Scientist: The target is the flagellar protein FlgN from Hypericibacter, with this sequence: MKINDRLDALLLLTQKLADCLERETVLLSQRQVAALAELQREKSRLTLAYETEMKQLKENQVTLGKIEPARLQGLTAAAQHLQLCVARNERALRAAKAVNERILTAMVDAIETGRGKPVGYTGRGAKPPAAPYRRAGTVSAVTIDQRL

The starting minibinder is: EEEEEEEEAEEEDEEEEEEEEEKEKDAEEAFEALLKILKELGLDDDPLTEIVIEAFMIALQLIQKARILRWNRRLKRILKRAKKEKEEEEE

Predicted complex (target, then binder):
């Protein structure tokens, strides 16, 4: 395959990866797990193809001296765009991780509290009636709110 | 010399790639173990399972993002060198 054709393929793959990351960023904000799983398959295929073309480019760097400046400028712009998409995507991933960890912790705590009641015939029931509700006296109707 | 700087950068990228592959492998093993526990507890059809699947996907996506970024930095270095060499030849 000629070097120009490889550079055109790399440009296309770089652009497609950027598009994929932008779509992933939106789906993360929406917490659409099934759609993310489907997108992940496409992303993995694109990433593998991108890495394959990058390995070829790395081995054939000397031929870049013969390439039109416009083609090099186009690749540079695409690489800069991908970098921006990665940065936005990273922020979205970290935000989604923080939300996910809070929800997971709340669910685990609720399961442990339900199983960990220490008293009574019900096994590990709560400490004397006040454990889940604090001795402050107010019955916590906010158990549901604690999950939020 | 520039060749030595490029060799050092390439060695660092290779070390980072190996580290990221090991992290991905460890994350997958941990995820599979957790899925087994959730299934044994009868939780495979509820919201907890979806949250666990999401957590796994985010972890893999962070690792994959790091791999994409590493190759993109490599691409930018290659293109910057090629542009600089062309400018020197045109003078």
């Amino acid at each position: 395959m000629k070097i120009n054709d490889r550079l055109d393929a790399l440009l296309l793959l770089t652009q497609k990866l950027a598009d994929c990351l932008e779509r992933e960023t939106v789906l993360l904000s929406q917490r659409q797990v099934a759609a993310l799983a489907e997108l992940q398959r496409e992303k993995s295929r694109l990433t593998l193809a991108y890495e394959t073309e990058m390995k070829q480019l790395k081995e054939n760097q000397v031929t870049l001296g013969k390439i039109e400046p416009a083609r090099l400028q186009g690749l540079t712009a695409a690489a800069q765009h991908l970098q921006l998409c990665v940065a936005r995507n990273e922020r979205a991933l970290r935000a989604a991780k923080a939300v996910n960890e809070r929800i997971l912790t709340a669910m685990v705590d609720a399961i442990e509290t339900g199983r960990g009641k220490p008293v009574g015939y019900t096994g590990r029931g709560a400490k004397p009636p006040a454990a889940p509700y604090r001795r402050a006296g107010t019955v916590s109707a906010v158990t549901i709110d604690q999950r939020l | 010399e520039e060749e030595e700087e490029e060799e050092e950068a390439e060695e660092e990228d290779e070390e980072e790639e190996e580290e990221e592959e090991e992290k991905e492998k460890d994350a997958e093993e941990a995820f599979e173990a957790l899925l087994k526990i959730l299934k044994e507890l009868g939780l495979d059809d509820d919201p907890l399972t979806e949250i666990v699947i999401e957590a796994f996907m985010i972890a893999l996506q962070l690792i994959q993002k790091a791999r994409i970024l590493r190759w993109n930095r490599r691409l930018k270095r290659i293109l910057k060198r090629a542009k600089k060499e062309k400018e020197e030849e045109e003078e």

All structures and changes in binding here are predictions, not measurements.

The first mutant gives the binder glycine in place of Ala55, valine in place of Leu62, histidine in place of Lys65 and aspartate in place of Leu75. How does it fare?

Colleague: It scores level with the start, which remains the current lead. His65 trades a salt bridge to the target's Glu90 for a hydrogen bond to Asn89, while Asp75 trades contact with the target's Ala79 for a hydrogen bond to Tyr50. Gains and losses may cancel.

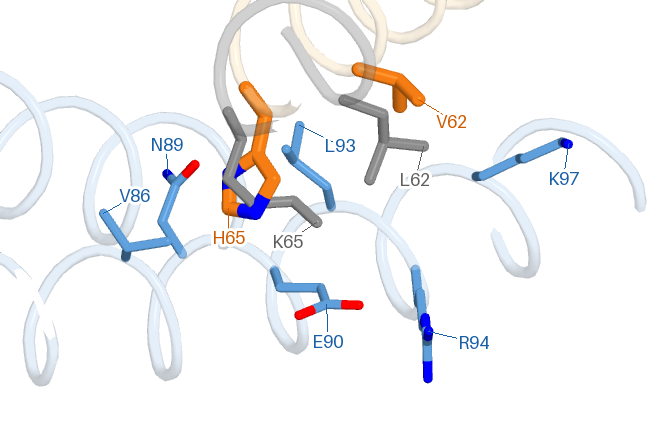
Histidine in place of Lys65 and valine in place of Leu62 near the target's Asn89, Glu90 and Leu93, with old side chains gray, new ones orange and target residues blue. Only one of the repeated predictions is pictured each time, with dashes for its possible hydrogen bonds; some don't hold up in repeat predictions, and the text doesn't count them.

Scientist: What about asparagine in place of Leu43, arginine in place of Lys65, threonine in place of Ile68 and tyrosine in place of Leu79?

Colleague: The calculation strongly disfavors it and finds no reliable placement for the binder. In the lead, Ile68 meets the target's Leu82, and Leu79 meets its Leu72, Leu75 and Thr76. Disturbing these hydrophobic contacts could be responsible.

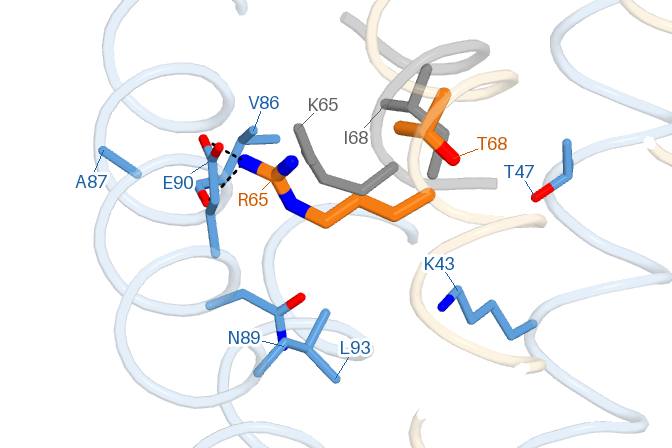
Arginine in place of Lys65 and threonine in place of Ile68, with the target's Thr47, Val86 and Glu90.

Scientist: And leucine in place of Ala55, alanine in place of Ile68, asparagine in place of Arg74 and aspartate in place of Ala82?

Colleague: That scores below the lead. Leu55 reaches the target's Leu104, but Ala68 loses the contact with its Leu82, and Asp82 leaves its Leu64 for the Ile67 backbone. Losing nonpolar contact at 68 is a plausible cost.

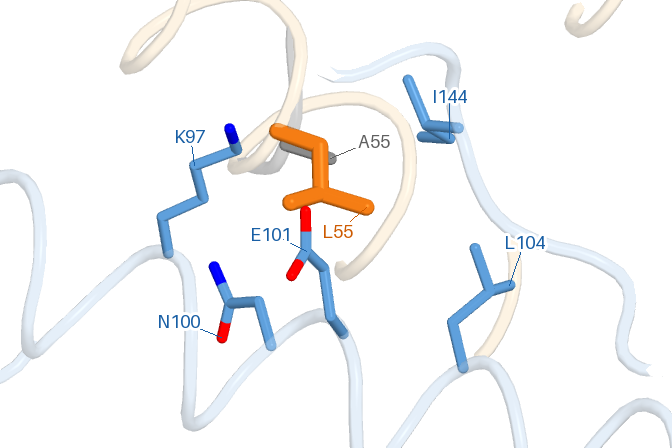
Leucine in place of Ala55, beside the target's Asn100 and Leu104.

Scientist: Suppose we take methionine in place of Glu10, glutamine in place of Glu50, lysine in place of Glu54 and phenylalanine in place of Leu75.

Colleague: The calculation has no real preference. Phe75 extends to the target's Leu10, Leu57 and Leu75, while binder positions 10 and 54 lose salt bridges to Lys58 and Arg31. That hydrophobic patch apparently has room for a ring.

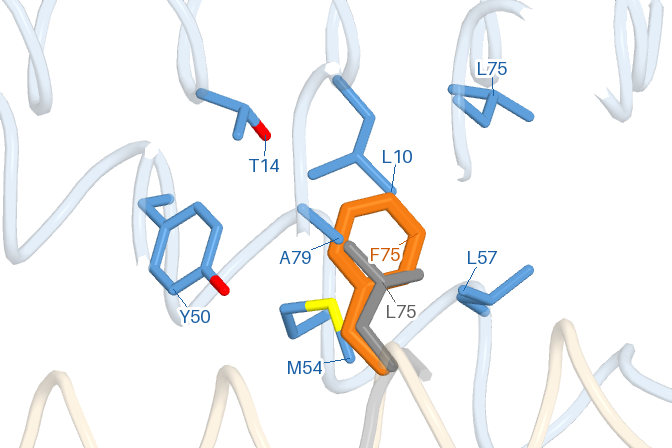
Phenylalanine in place of Leu75, among the target's Leu10, Met54, Leu57 and Ala79.

Scientist: How about arginine in place of Ile51, methionine in place of Glu54, methionine in place of Gln64 and glycine in place of Asn72?

Colleague: This mutant is disfavored. Arg51 adds a hydrogen bond to the target's Asn100, but the methionines cannot keep the old polar links to its Arg31, Gln40 and Ser44. Gly72 loses hold of the target's Ala79 and Leu82, and glycine also tends to weaken helices.

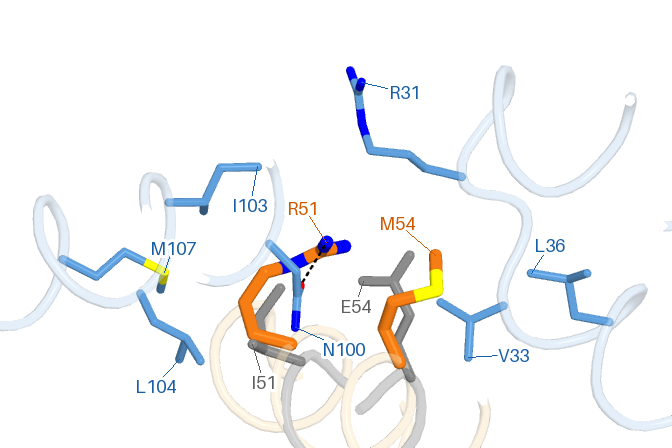
Arginine in place of Ile51 and methionine in place of Glu54, near the target's Leu36, Asn100 and Leu104.

Scientist: Next is lysine in place of Met57, alanine in place of Lys65, glutamate in place of Lys76 and valine in place of Ala82.

Colleague: It scores above the start and becomes the current lead, carrying all four forward. Val82 reaches the target's Leu72 as well as Leu64. Ala65 gives up the salt bridge to the target's Glu90 but removes a positive charge near Arg94. Lys57 lets go of the target's Leu36 and Ala37, and Glu76 loses a hydrogen bond to Gln83. Better hydrophobic fit and less repulsion may outweigh those losses, though no single replacement can be credited.

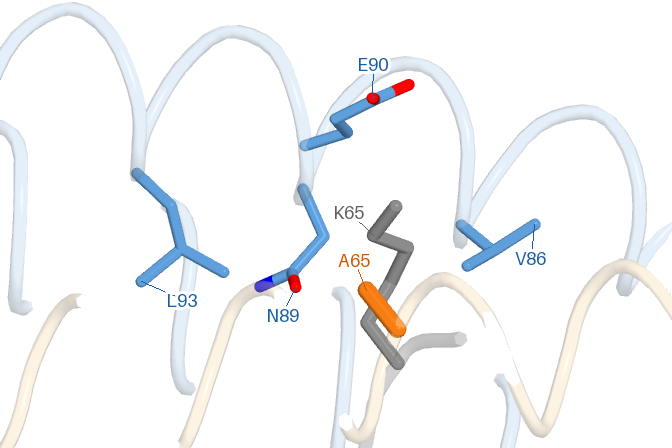
Alanine in place of Lys65, facing the target's Val86, Asn89, Glu90 and Leu93.

Scientist: On that lead, what about glutamine in place of Glu14, histidine in place of Ala55, phenylalanine in place of Gln61 and glutamate in place of Gln64?

Colleague: It scores far below, and the binder sits differently. The old glutamines hydrogen-bond to the target's Lys43 and Ser44, whereas Phe61 and Glu64 end up around its Leu36. Those polar contacts may help set the helix's position.

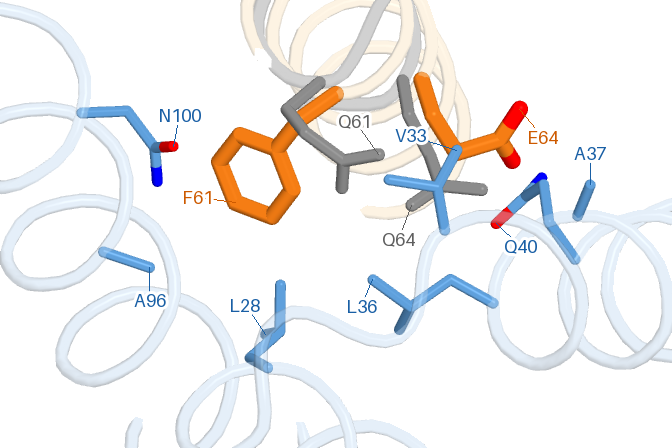
Phenylalanine in place of Gln61 and glutamate in place of Gln64 near the target's Val33, Leu36 and Ala37, with the old binder overlaid on the new pose.

Scientist: And aspartate in place of Glu10, lysine in place of Glu54, leucine in place of Gln61 and alanine in place of Ile68?

Colleague: The calculation disfavors it, again with a different pose. In the lead, Ile68 nestles among the target's Leu17, Leu21, Thr47, Leu82 and Val86, a pocket alanine is too small to fill. Leu61 also forfeits the hydrogen bond to the target's Lys43, so either could unseat the helix.

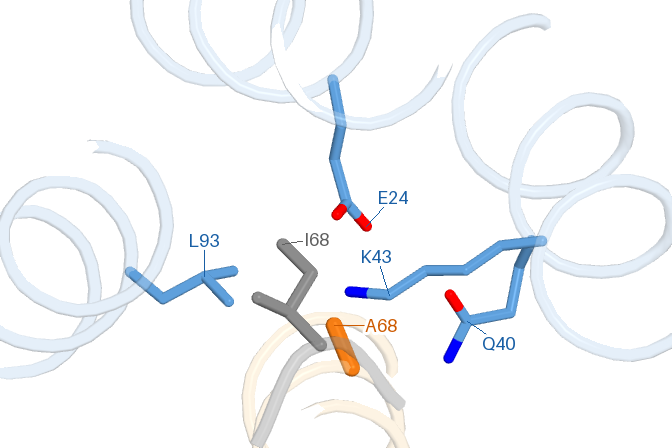
Alanine in place of Ile68 near the target's Lys43 and Leu93, with the old binder overlaid on the new pose.

Scientist: What happens with leucine in place of Ala55, isoleucine in place of Phe56, threonine in place of Gln64 and glutamate in place of Leu69?

Colleague: The mutant scores about the same. Thr64 stays against the target's Lys43 and Thr47 without the Ser44 hydrogen bond, so that bond looks dispensable. Glu69 keeps the target's Val86 and bonds to Gln83, while Leu55 adds contact around Lys97.

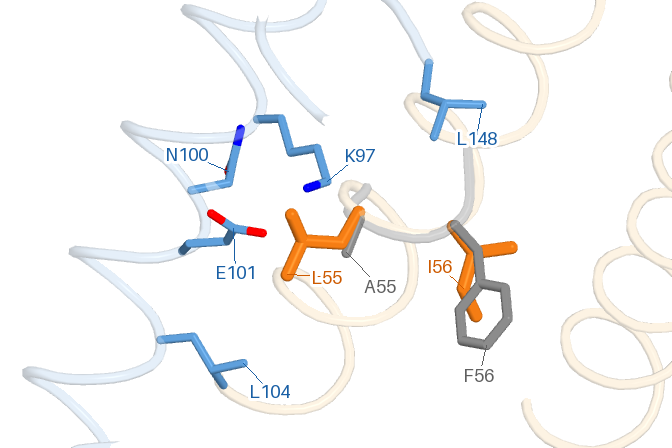
Leucine in place of Ala55 and isoleucine in place of Phe56, with the target's Lys97, Asn100 and Leu148.

Scientist: Consider alanine in place of Pro47, histidine in place of Gln64, tyrosine in place of Arg73 and lysine in place of Glu76.

Colleague: It is neither favored nor disfavored. Lys76 regains its hydrogen bond to the target's Gln83, while His64 only grazes Lys43 and Ser44. Binder positions 47 and 73 stay peripheral.

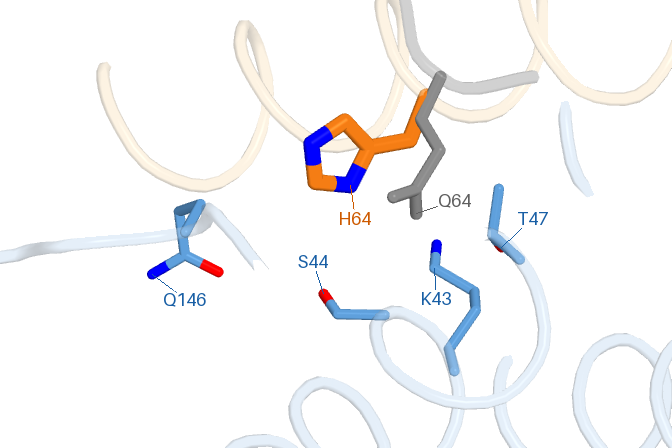
Histidine in place of Gln64, near the target's Lys43, Ser44 and Thr47.

Scientist: What of isoleucine in place of Gly42 and arginine in place of Lys83?

Colleague: The score hardly moves. Binder residue 42 lies in a loop without lasting target contact. Arg83 gains contact with the target's Leu72 and a hydrogen bond to Thr76, to no evident benefit.

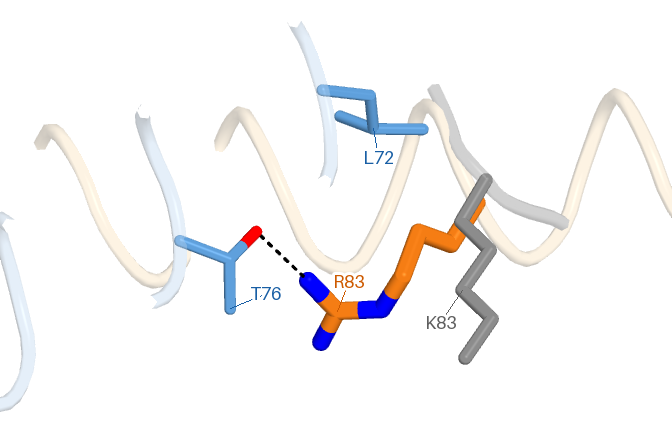
Arginine in place of Lys83, by the target's Leu72 and Thr76.

Scientist: And glutamate in place of Asp44 with methionine in place of Glu76?

Colleague: That ties with the lead. The binder's loop residue 44 stays clear, and Met76 lies closer against the target's Ala79, Gln80 and Gln83. Position 76 seems indifferent to charge.

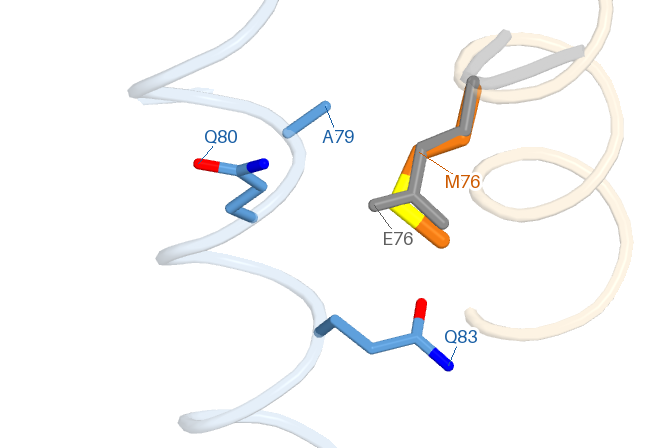
Methionine in place of Glu76, alongside the target's Ala79, Gln80 and Gln83.

Scientist: Now take tyrosine in place of Ala65 and arginine in place of Lys86.

Colleague: The pair scores below the lead. Arg86 preserves lysine's hydrogen bonds to the target's backbone at Gly65 and Ile67. Tyr65 presses against the target's Val86 and Glu90, and the binder's Ile68 loses Val86, suggesting that the ring crowds it out.

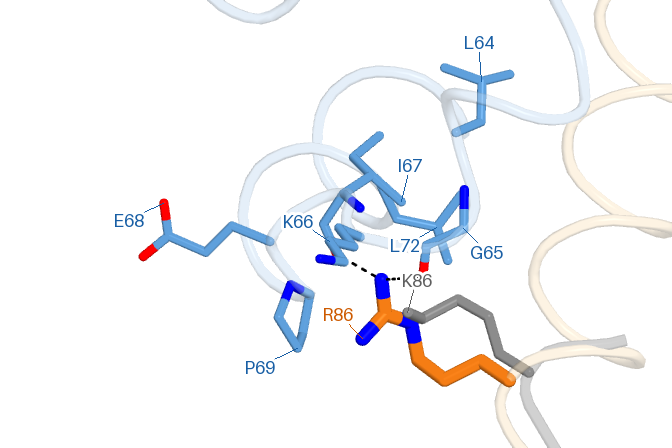
Arginine in place of Lys86, at the target's Gly65 and Ile67.

Scientist: How about histidine in place of Phe56, isoleucine in place of Leu62, lysine in place of Gln64 and tyrosine in place of Ala65?

Colleague: It is disfavored. Ile62 and Lys64 retain their predecessors' contacts, but with Tyr65 present, Ile68 again loses the target's Val86, and Thr47 too. The repetition strengthens the suspicion against tyrosine.

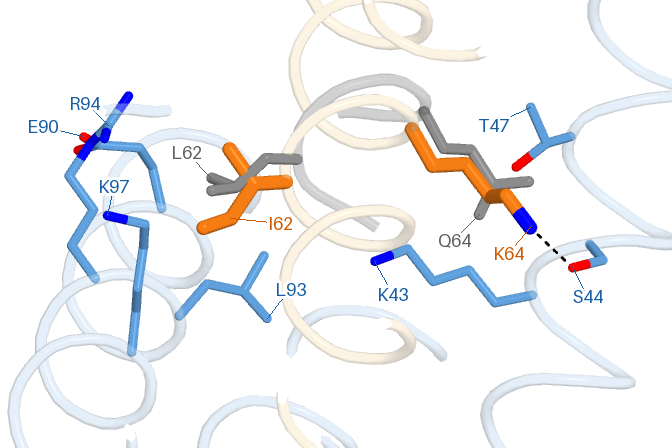
Isoleucine in place of Leu62 and lysine in place of Gln64, with the target's Lys43, Ser44, Leu93 and Lys97.

Scientist: And aspartate in place of Glu10 with proline in place of Ala65?

Colleague: This scores below the lead, and the pose shifts. Asp10 drops the salt bridge to the target's Lys58, but other mutants lose that harmlessly. Pro65, against the target's Glu90 and Leu93, probably distorts the helix, since the binder's Ile51 loses Asn100, Ile103 and Leu104.

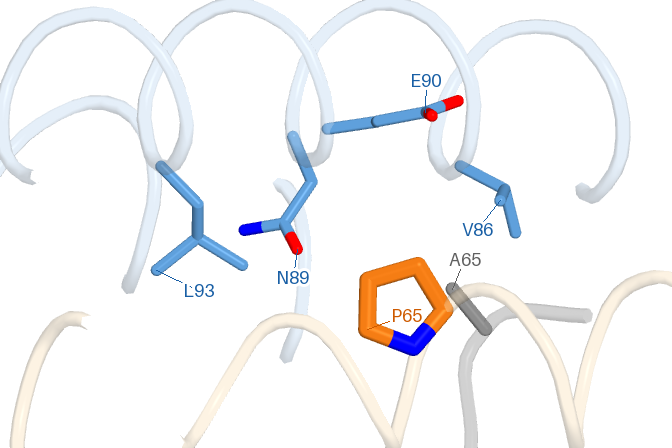
Proline in place of Ala65, facing the target's Glu90 and Leu93.

Scientist: What about methionine in place of Phe56 and glutamate in place of Arg74?

Colleague: The calculation rates it even with the lead. Met56 makes no lasting contact. Glu74 removes a like charge beside the target's Lys58 and touches Met54, so relieving that repulsion appears insufficient.

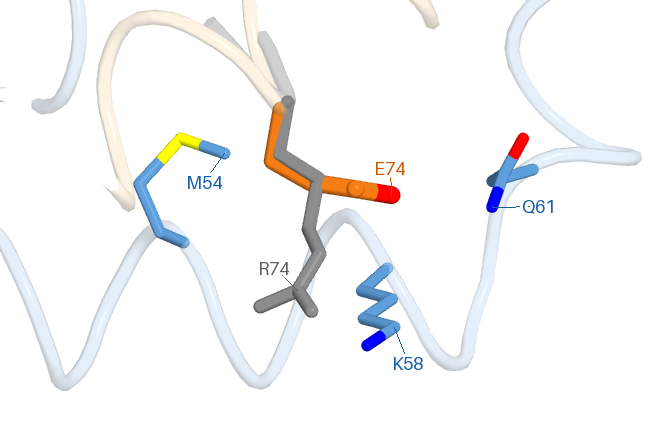
Glutamate in place of Arg74, near the target's Met54 and Lys58.

Scientist: Suppose we have methionine in place of Leu48, leucine in place of Gln61, tryptophan in place of Ile68 and methionine in place of Lys86.

Colleague: It is disfavored, although Met48 gains hydrophobic contacts. Trp68 bonds to the target's Thr47 but misses Leu82 and Val86, suggesting a poor fit. Leu61 and Met86 lose hydrogen bonds to the target's Lys43 and loop backbone, respectively.

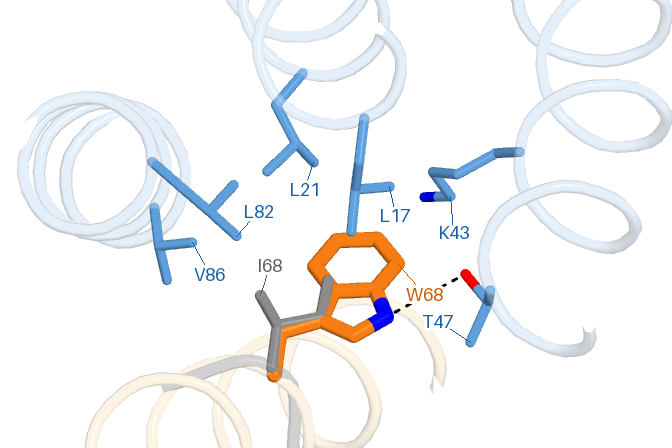
Tryptophan in place of Ile68, among the target's Leu17, Leu21, Thr47 and Val86.

Scientist: And arginine in place of Leu79 with tyrosine in place of Arg81?

Colleague: That scores below the lead. Arg79 hydrogen-bonds to the target's Thr76 but loses Leu75 and brings charge to a largely hydrophobic patch. Tyr81 touches the target's Gln61 without the old hydrogen bond. Either could be costly.

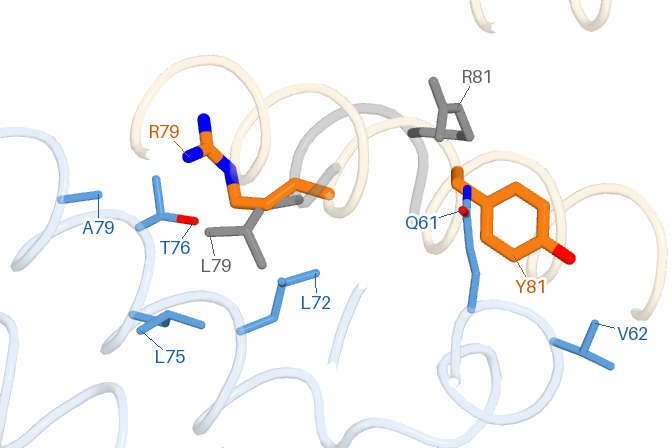
Arginine in place of Leu79 and tyrosine in place of Arg81, near the target's Gln61, Leu72 and Thr76.

Scientist: What about phenylalanine in place of Arg74 and arginine in place of Lys86?

Colleague: The calculation favors this mutant, and both replacements enter the current lead. Phe74 removes the like charge by the target's Lys58 and adds contact with Leu57, while the binder's Ile78 gains Leu57 and Leu64. Arg86 still bonds to the target's Ile67 backbone. Since glutamate at 74 brought no gain, hydrophobic contact is a plausible explanation, though neither replacement is tested alone.

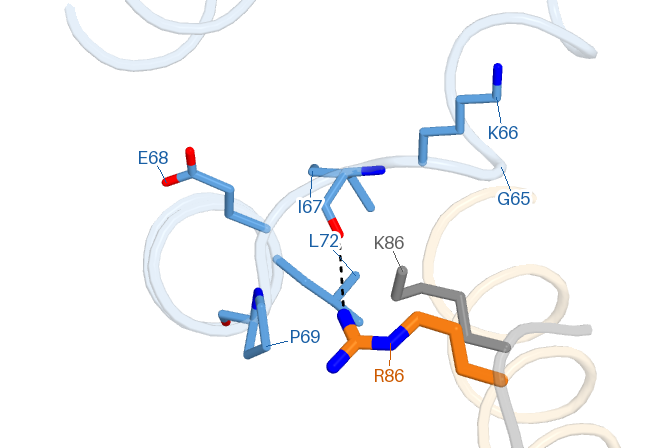
Arginine in place of Lys86, beside the target's loop around Ile67.

Scientist: Which design is best overall?

Colleague: That one, which scores far above the start and has a confidently predicted interface. It carries Lys57, Ala65, Phe74, Glu76, Val82 and Arg86: EEEEEEEEAEEEDEEEEEEEEEKEKDAEEAFEALLKILKELGLDDDPLTEIVIEAFKIALQLIQAARILRWNRFLERILKRVKKEREEEEE

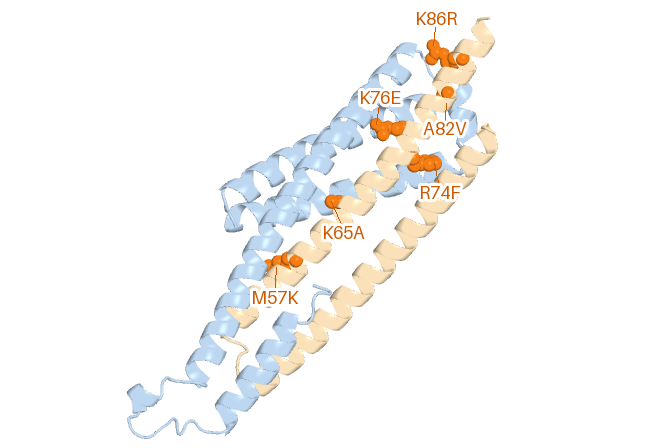
The final complex, with the target pale blue, the binder pale orange and side chains differing from the start as orange spheres.

Scientist: So what does this target want from a binder?

Colleague: The predictions favor a long helix presenting well-fitted hydrophobic side chains. Binder Ile68 fills the pocket around the target's Leu21, Leu82 and Val86. Trp71, Phe74, Leu75 and Ile78 cover the target's stretch from Tyr50 to Leu64, while Leu79 meets its Leu72 and Leu75, and Val82 its Leu64. Toward the helix's other end, Ile51 rests on the target's Ile103 and Leu104.

They also favor keeping hydrogen-bonding side chains at binder positions 61, 72, 81 and 86, facing the target's Lys43, Tyr50, Gln61 and Ile67 backbone. Alanine suits 65, and 76 is permissive. Avoid tyrosine or proline at 65, resizing Ile68, nonpolar residues at 61 and replacing Leu79 with arginine or tyrosine, bearing in mind that each of these appeared alongside other replacements.